Client: The target is the 4,5-dioxygenase from Bacterioplanes sanyensis.

Target sequence: MIREDFHAHVYFDLEAIDTARQVNQQAIEQLACARISTLREREVGPHTKPMFEVVFATENREHVVQWLEQNRQGLSVLVHPVTDDDYLAHTDGAVWLGQPLALKLETLR

Starting binder: MWLLEIILKNPEGSFEYVELEFEERPSEEEIKRIAKELVKKYGVGIDEEEVENMEYEEVSENMARFDDLRKPNGAYLGIELFREDDEYIR

Predicted complex (target, then binder):
Amino acid sequence: MIREDFHAHVYFDLEAIDTARQVNQQAIEQLACARISTLREREVGPHTKPMFEVVFATENREHVVQWLEQNRQGLSVLVHPVTDDDYLAHTDGAVWLGQPLALKLETLR
Amino acid sequence: MWLLEIILKNPEGSFEYVELEFEERPSEEEIKRIAKELVKKYGVGIDEEEVENMEYEEVSENMARFDDLRKPNGAYLGIELFREDDEYIR
């Protein structure tokens, strides 16, 4: 079982879904320390683009973030901690790889 | 509408993606039954007891998932269940 200490969200536009599937499959094959979600092809929660989720424990953060930086193929990535304060986790606690995106922060109350 | 999404990888083949729709939420038992049929259908090399022993997690009232099943030879089974319009993701 993978402890849910962090989420990384890998965003894509639907026109680039083949790229997102490729990154998703590579993550499944290469990030055994993380849980890799299926693709969400619509906006959910605070997320303003389609995305898939990578869930990992604190001890694996350096490895997972480095892997994402090297393998995201230009897709934007949000990395945030999972804490009691979702708003802070998605603002001050967040790290972006690539282009930062707008978030629906009002959904995090 | 509930979506059951299953990803399978045969070590010698490509990934297989399966999506099934349900008006009412399928039970953990029903999901495991479906997954057992699929690993057999696609020759994934994961047996029924391994599927039966997968741990189930209620993420929210609108999402559940199983711990991924990974074999050293590259076989993989991933299963997620979510409500199409009201999924919980932080």
């Amino acid at each position: 079982m993978i402890r849910e200490d962090f989420h990384a969200h890998v965003y894509f536009d639907l026109e680039a879904i083949d790229t997102a599937r490729q990154v998703n499959q590579q993550a499944i094959e290469q990030l055994a320390c993380a849980r890799i979600s299926t693709l969400r092809e619509r906006e959910v929660g605070p997320h303003t683009k389609p995305m898939f989720e990578v869930v990992f424990a604190t001890e694996n953060r350096e490895h997972v973030v480095q892997w994402l930086e090297q393998n995201r193929q230009g897709l934007s990535v949000l990395v945030h901690p999972v804490t009691d304060d979702d708003y802070l986790a998605h603002t001050d606690g967040a790290v972006w790889l690539g282009q930062p995106l707008a978030l629906k922060l009002e959904t995090l109350r | 509408m509930w979506l059951l999404e299953i990803i399978l990888k045969n070590p010698e083949g490509s990934f297989e993606y399966v999506e099934l729709e349900f008006e009412e939420r399928p039970s953990e038992e029903e999901i495991k039954r479906i997954a057992k049929e699929l690993v057999k259908k696609y020759g994934v090399g994961i047996d029924e007891e391994e599927v039966e022993n997968m741990e189930y997690e209620e993420v929210s009232e609108n999402m559940a998932r199983f711990d991924d099943l990974r074999k050293p030879n590259g076989a993989y089974l991933g299963i997620e269940l979510f409500r199409e319009d009201d999924e919980y993701i932080r």

Consultant: Every structure and binding outcome here is a prediction from modelled target–binder complexes, not a measurement.

Client: What does the binder replacement p.Asp68Gly do in the first round?

Consultant: It is predicted to diminish binding, so the starting design remains the incumbent. The binder's loop residue Asp68 grazes target Arg35 and Ile36, while glycine makes no lasting contact. Added loop flexibility may be the cost.

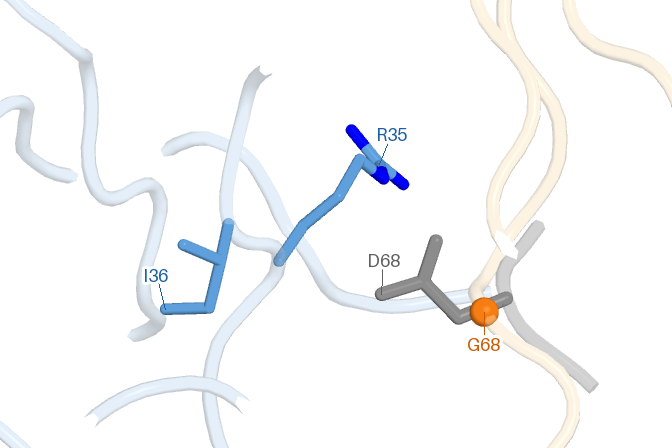
Binder p.Asp68Gly near target Arg35 and Ile36, with the old side chain gray, the new residue orange and target residues blue. These views use one predicted model apiece and draw its polar contacts as dashes; the text goes by what most predictions agree on, which may be fewer bonds.

Client: And p.Lys9Gln with p.Phe82His?

Consultant: The modelled interface deteriorates sharply. Binder Gln9, on strand 1, hydrogen-bonds to target Glu29, and His82, on strand 6, to target Arg40. New salt bridges form elsewhere, but binder Glu80 loses its hydrogen bonds to target Thr38. Neither replacement can be blamed alone.

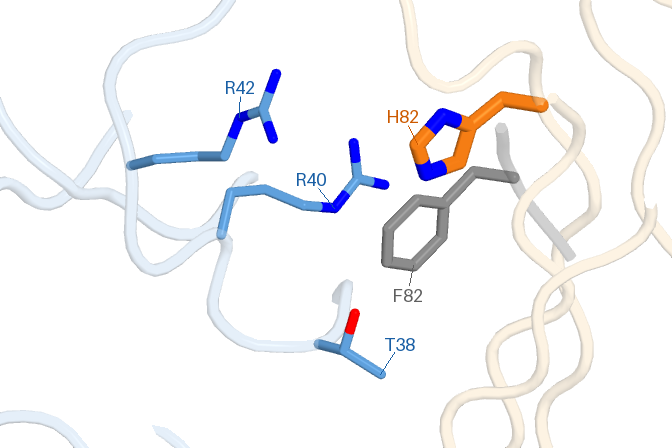
Binder p.Phe82His beside target Thr38, Arg40 and Arg42.

Client: What about p.Ile6Leu?

Consultant: This is predicted to boost binding and gives the new incumbent. Neither side chain at this strand 1 position keeps contact with the target. Binder Lys9 now rests against target Glu29, so the benefit may be indirect.

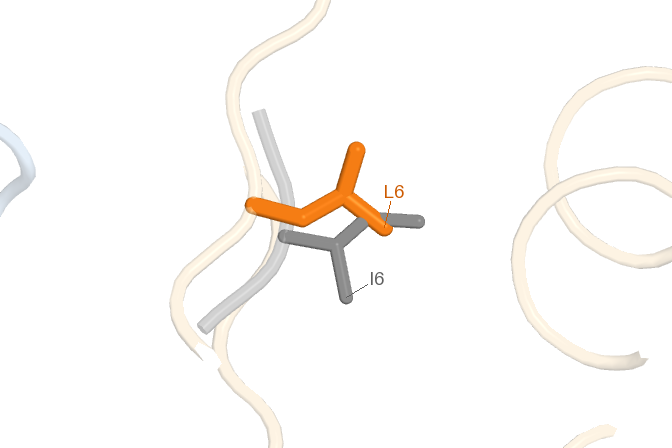
Binder p.Ile6Leu, with no target residue close enough to draw.

Client: How do p.Tyr17Lys and p.Arg65Lys fare?

Consultant: Together they are predicted to diminish binding greatly. On strand 2, binder Tyr17 hydrogen-bonds to target Asn24 and lies against Gln25; lysine instead pairs with target Glu41. On strand 4, binder Lys65 lacks arginine's salt bridge to target Glu4 yet stays near the target's like-charged Arg35.

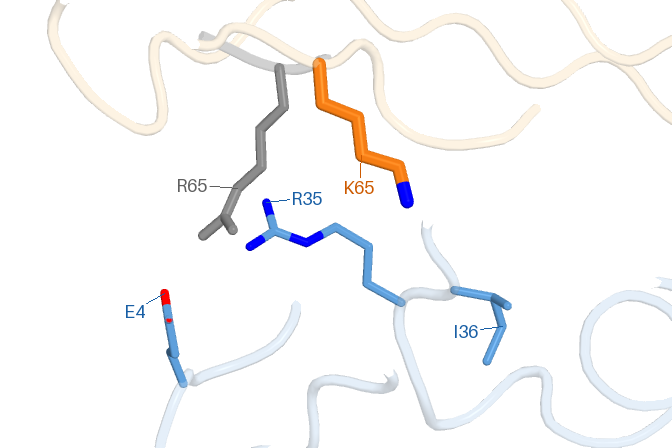
Binder p.Arg65Lys with target Glu4, Arg35 and Ile36.

Client: What happens with p.Phe82Trp?

Consultant: Predicted binding is essentially unchanged, and the incumbent stays. The larger ring keeps target Arg40 and reaches Val44, but binder Glu80 loses its hydrogen bonds to target Thr38. Gain and loss may cancel.

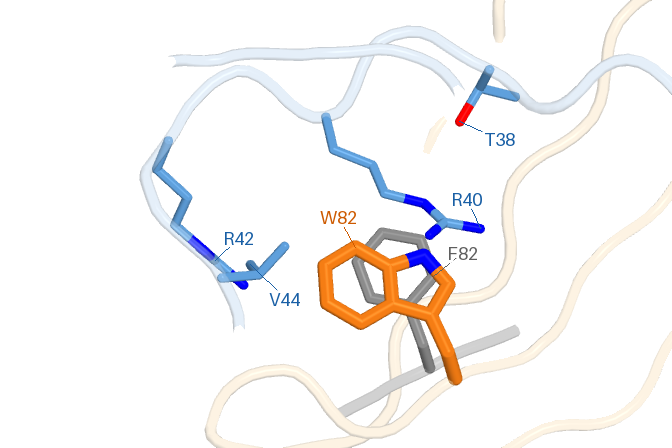
Binder p.Phe82Trp among target Thr38, Arg40, Arg42 and Val44.

Client: And p.Tyr17Val with p.Glu84Asp?

Consultant: The modelled interface deteriorates. Valine gives up target Asn24 and Gln25, probably being too short, and the binder's loop residue 84 loses its faint contact with target Arg42. Binder Glu80 also loses its packing on target Ser37 and hydrogen bonds to Thr38.

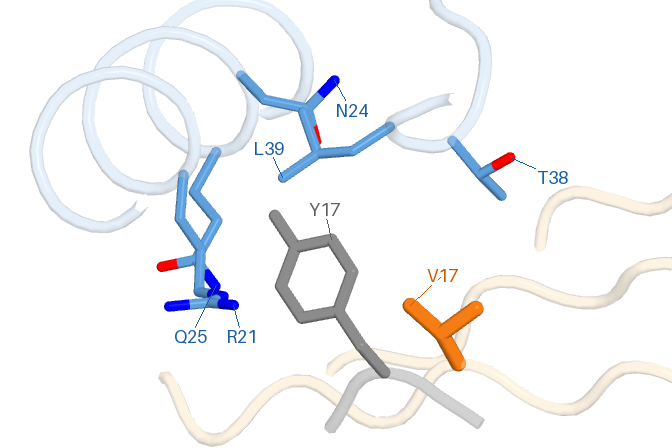
Binder p.Tyr17Val near target Arg21, Asn24, Gln25 and Thr38.

Client: What of p.Tyr76Arg with p.Phe82His?

Consultant: They are predicted to diminish binding severely. In the incumbent, these strand 6 rings lie against target Ile28 and Arg40, respectively. The variant cannot be placed reliably, so no new contacts explain the result.

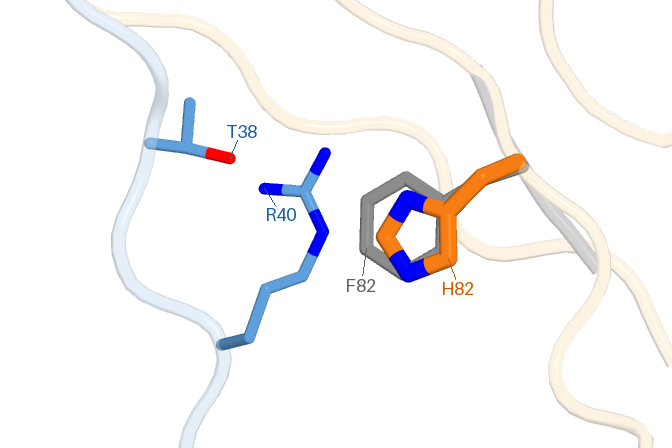
Binder p.Phe82His laid onto the earlier design's pose, by target Thr38 and Arg40.

Client: What does p.Met63Phe do?

Consultant: The modelled interface improves, and the replacement is carried forward. On strand 4, both side chains only skim target Arg40. Binder Tyr17 gains packing against target Arg21, and binder Glu80 against target Thr38, suggesting that the sheet settles more snugly.

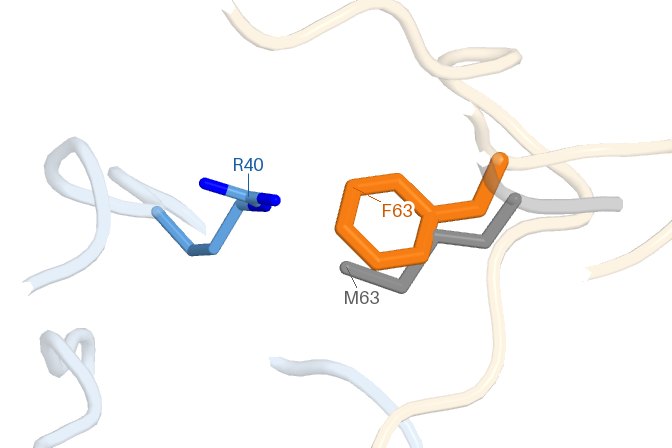
Binder p.Met63Phe near target Arg40.

Client: How about p.Lys9Glu?

Consultant: It is predicted to diminish binding drastically. Binder Lys9 rests on target Glu29, so reversing its charge plausibly brings repulsion, though the variant has no dependable pose to confirm that.

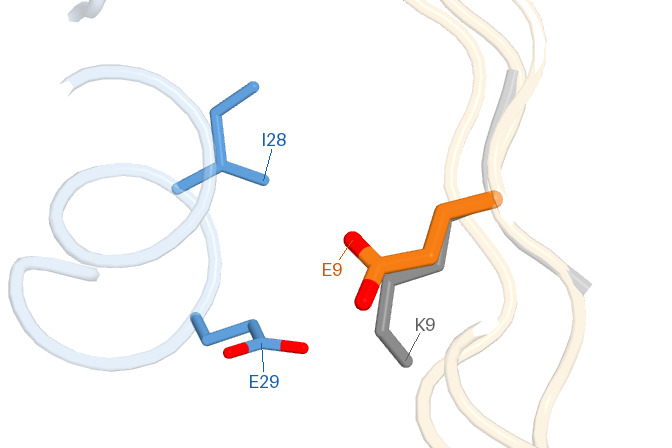
Binder p.Lys9Glu overlaid on the earlier design's pose, near target Ile28 and Glu29.

Client: And p.Glu5Leu?

Consultant: The modelled interface holds level, so the incumbent stands. On strand 1, leucine keeps glutamate's packing against target Thr38 without its hydrogen bond, which therefore seems dispensable.

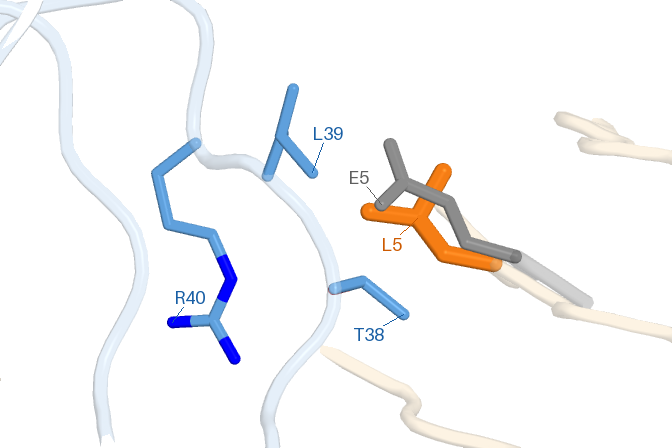
Binder p.Glu5Leu beside target Thr38, Leu39 and Arg40.

Client: What comes of p.Phe15Tyr?

Consultant: The modelled interface deteriorates markedly. Binder Phe15, on strand 2, covers Gln25, Ile28 and Glu29 on a target helix. Tyrosine hydrogen-bonds to target Asn24 but leaves Ile28 and Glu29, while binder Tyr17 shifts off that helix. Accommodating the hydroxyl apparently displaces both rings.

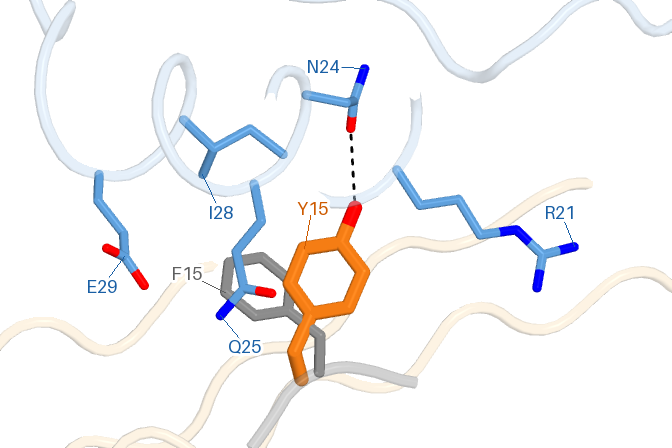
Binder p.Phe15Tyr with target Asn24, Gln25, Ile28 and Glu29.

Client: What about p.Tyr17Arg with p.Glu84Asp?

Consultant: Predicted binding stays about the same, and neither is kept. Binder Arg17 preserves packing on target Arg21 and a hydrogen bond to Asn24, despite sharing Arg21's charge. Binder Asp84 trades packing and a backbone hydrogen bond with target Arg42 for a salt bridge, which could mask a cost at position 17.

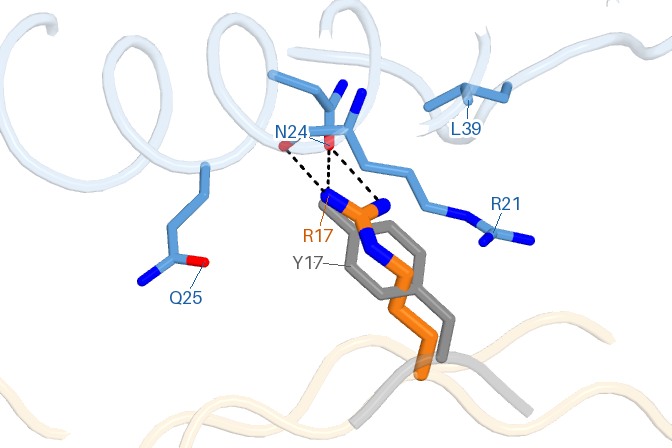
Binder p.Tyr17Arg near target Arg21, Asn24 and Gln25.

Client: And p.Asp67Tyr with p.Arg83Glu?

Consultant: There is no appreciable change in predicted binding, so the incumbent remains. Binder Tyr67, in a loop, meets target Met1, whereas aspartate only brushes target Arg35. Binder position 83, on strand 6, has no steady partner with either charge.

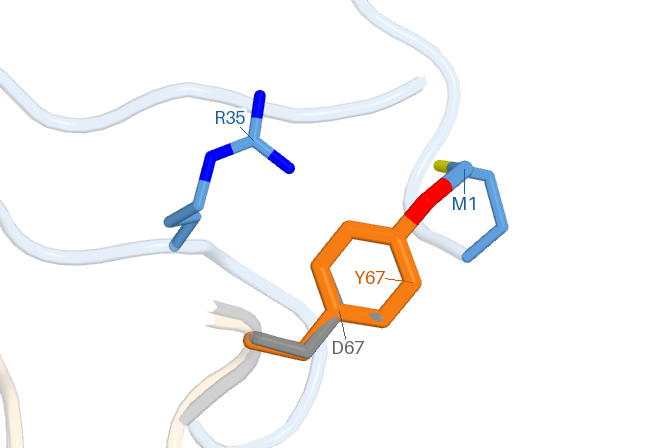
Binder p.Asp67Tyr beside target Met1 and Arg35.

Client: How does p.Ile7Arg fare?

Consultant: The modelled interface deteriorates greatly. Like isoleucine, arginine on strand 1 contacts target Ile28 and Thr38, and it adds hydrogen bonds to target Asn24 and the backbone of Ile36 and Ser37. Burying a charge in this partly hydrophobic spot probably costs more than those bonds repay.

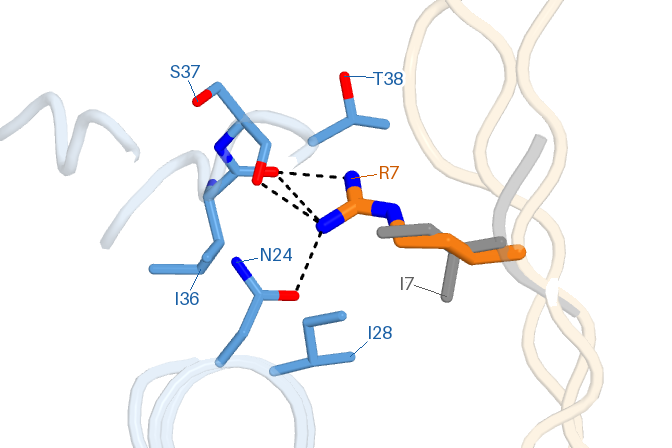
Binder p.Ile7Arg among target Asn24, Ile28, Ile36, Ser37 and Thr38.

Client: And p.Phe15Leu?

Consultant: That is predicted to diminish binding steeply. Leucine keeps target Gln25 but, like tyrosine, loses Ile28 and Glu29. Phenylalanine's shape appears to matter beyond its hydrophobicity.

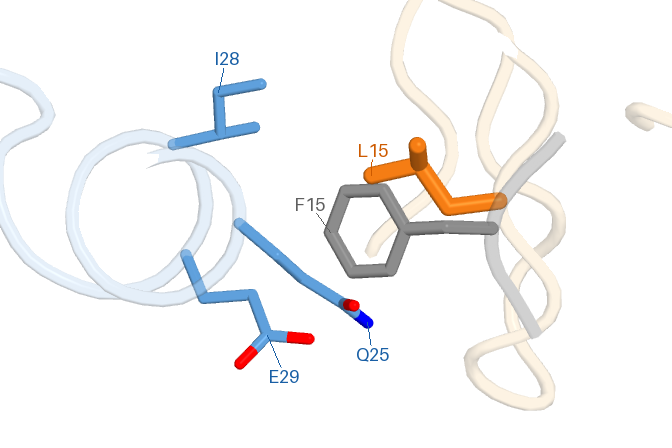
Binder p.Phe15Leu with target Gln25, Ile28 and Glu29.

Client: What do p.Glu5Asn and p.Asp68Ala do?

Consultant: They are predicted to boost binding, and both enter the incumbent. Binder Asn5 retains the packing and hydrogen bond with target Thr38 and adds a bond to the backbone of target Leu39. Binder Ala68 sheds aspartate's marginal contacts, and binder Glu80 loses its salt bridge to target Arg40. The new hydrogen bond may help, but this round cannot separate the two replacements.

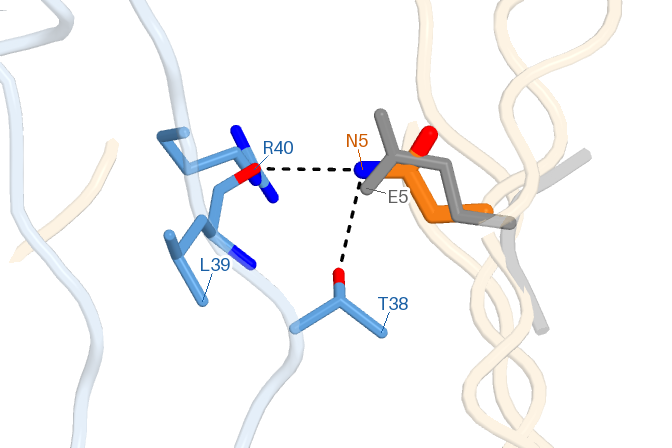
Binder p.Glu5Asn beside target Thr38, Leu39 and Arg40.

Client: What about p.Glu80Leu with p.Phe82Glu?

Consultant: The modelled interface deteriorates severely. Binder Leu80 leaves target Ser37 and Thr38 for Arg40, and binder Asn5 loses both hydrogen bonds. Binder Glu82 forms salt bridges with target Arg40 and Arg42 in place of ring packing, apparently without making up the losses.

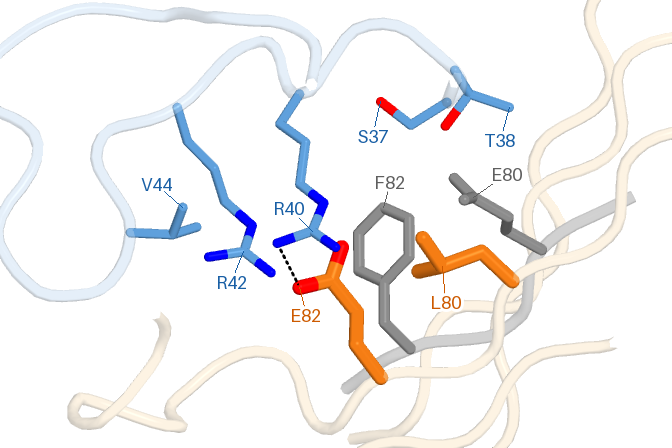
Binder p.Glu80Leu and p.Phe82Glu near target Ser37, Thr38, Arg40 and Arg42.

Client: What happens with p.Tyr17Gln?

Consultant: It is predicted to diminish binding sharply. The incumbent's tyrosine lies along target Arg21, Asn24 and Gln25, hydrogen-bonding to Asn24 and the Arg21 backbone. Glutamine touches target Thr38 instead. Lysine and valine also leave the helix, whereas arginine stays, so holding it seems to be this position's role.

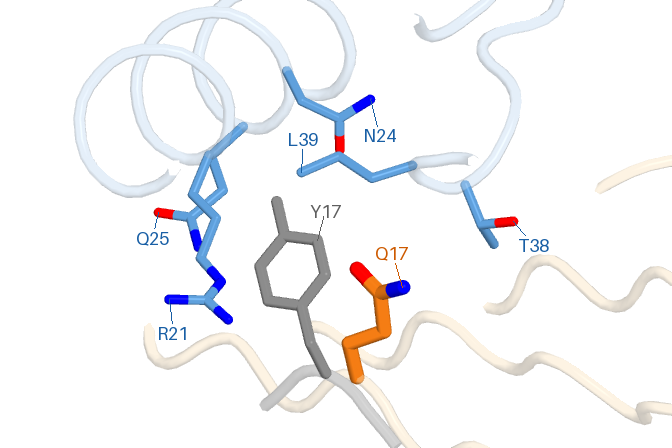
Binder p.Tyr17Gln with target Arg21, Asn24, Gln25 and Thr38.

Client: And p.Lys9His with p.Glu80Thr?

Consultant: Here the modelled interface deteriorates drastically. The incumbent uses Lys9 against target Glu29, and Glu80 against target Ser37 and Thr38. The variant's placement is too uncertain to say which contacts fail.

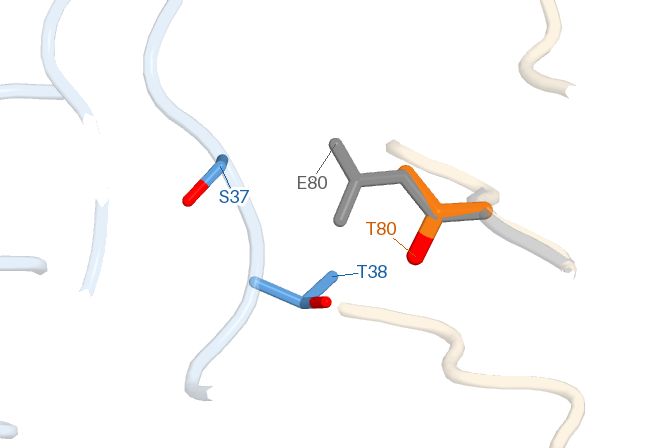
Binder p.Glu80Thr superposed on the earlier design's pose, by target Ser37 and Thr38.

Client: Which design is best overall?

Consultant: The one carrying p.Glu5Asn, p.Ile6Leu, p.Met63Phe and p.Asp68Ala. Together they are predicted to boost binding greatly over the start, with a confidently modelled interface.

Final binder: MWLLNLILKNPEGSFEYVELEFEERPSEEEIKRIAKELVKKYGVGIDEEEVENMEYEEVSENFARFDALRKPNGAYLGIELFREDDEYIR

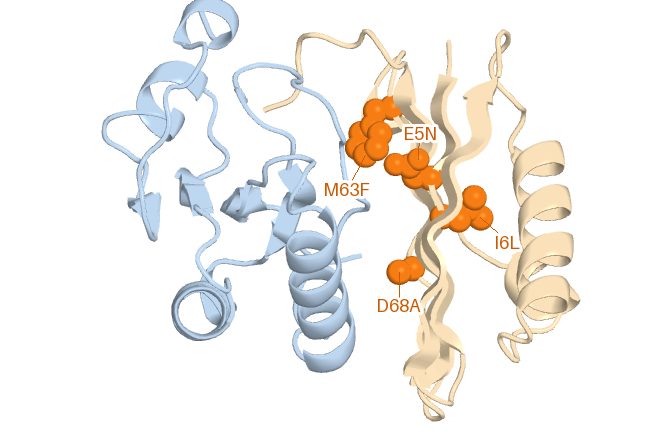
The final complex, with the target pale blue, the binder pale orange and side chains that differ from the start as orange spheres.

Client: What does this target want from a binder?

Consultant: Against the target helix spanning Arg21 to Glu29, the predictions favor a binder with nonpolar Ile7, positive Lys9, phenylalanine at 15, and a long hydrogen-bonding side chain such as tyrosine at 17. Binder Tyr76 adds packing there.

Along target Ser37 to Arg40, they favor the binder's hydrogen-bonding Asn5 and Glu80, with phenylalanine or tryptophan at 82. Binder Leu6 and Phe63 seem to help indirectly. Binder Arg65 pairs with target Glu4, and binder Arg90 with target Asp86, though neither is tested alone.

The predictions argue against arginine at binder position 7, an acid at 9, and anything that pulls positions 15 or 17 off the helix. Extra hydrogen bonds or salt bridges seldom appear to repay the loss of that packing.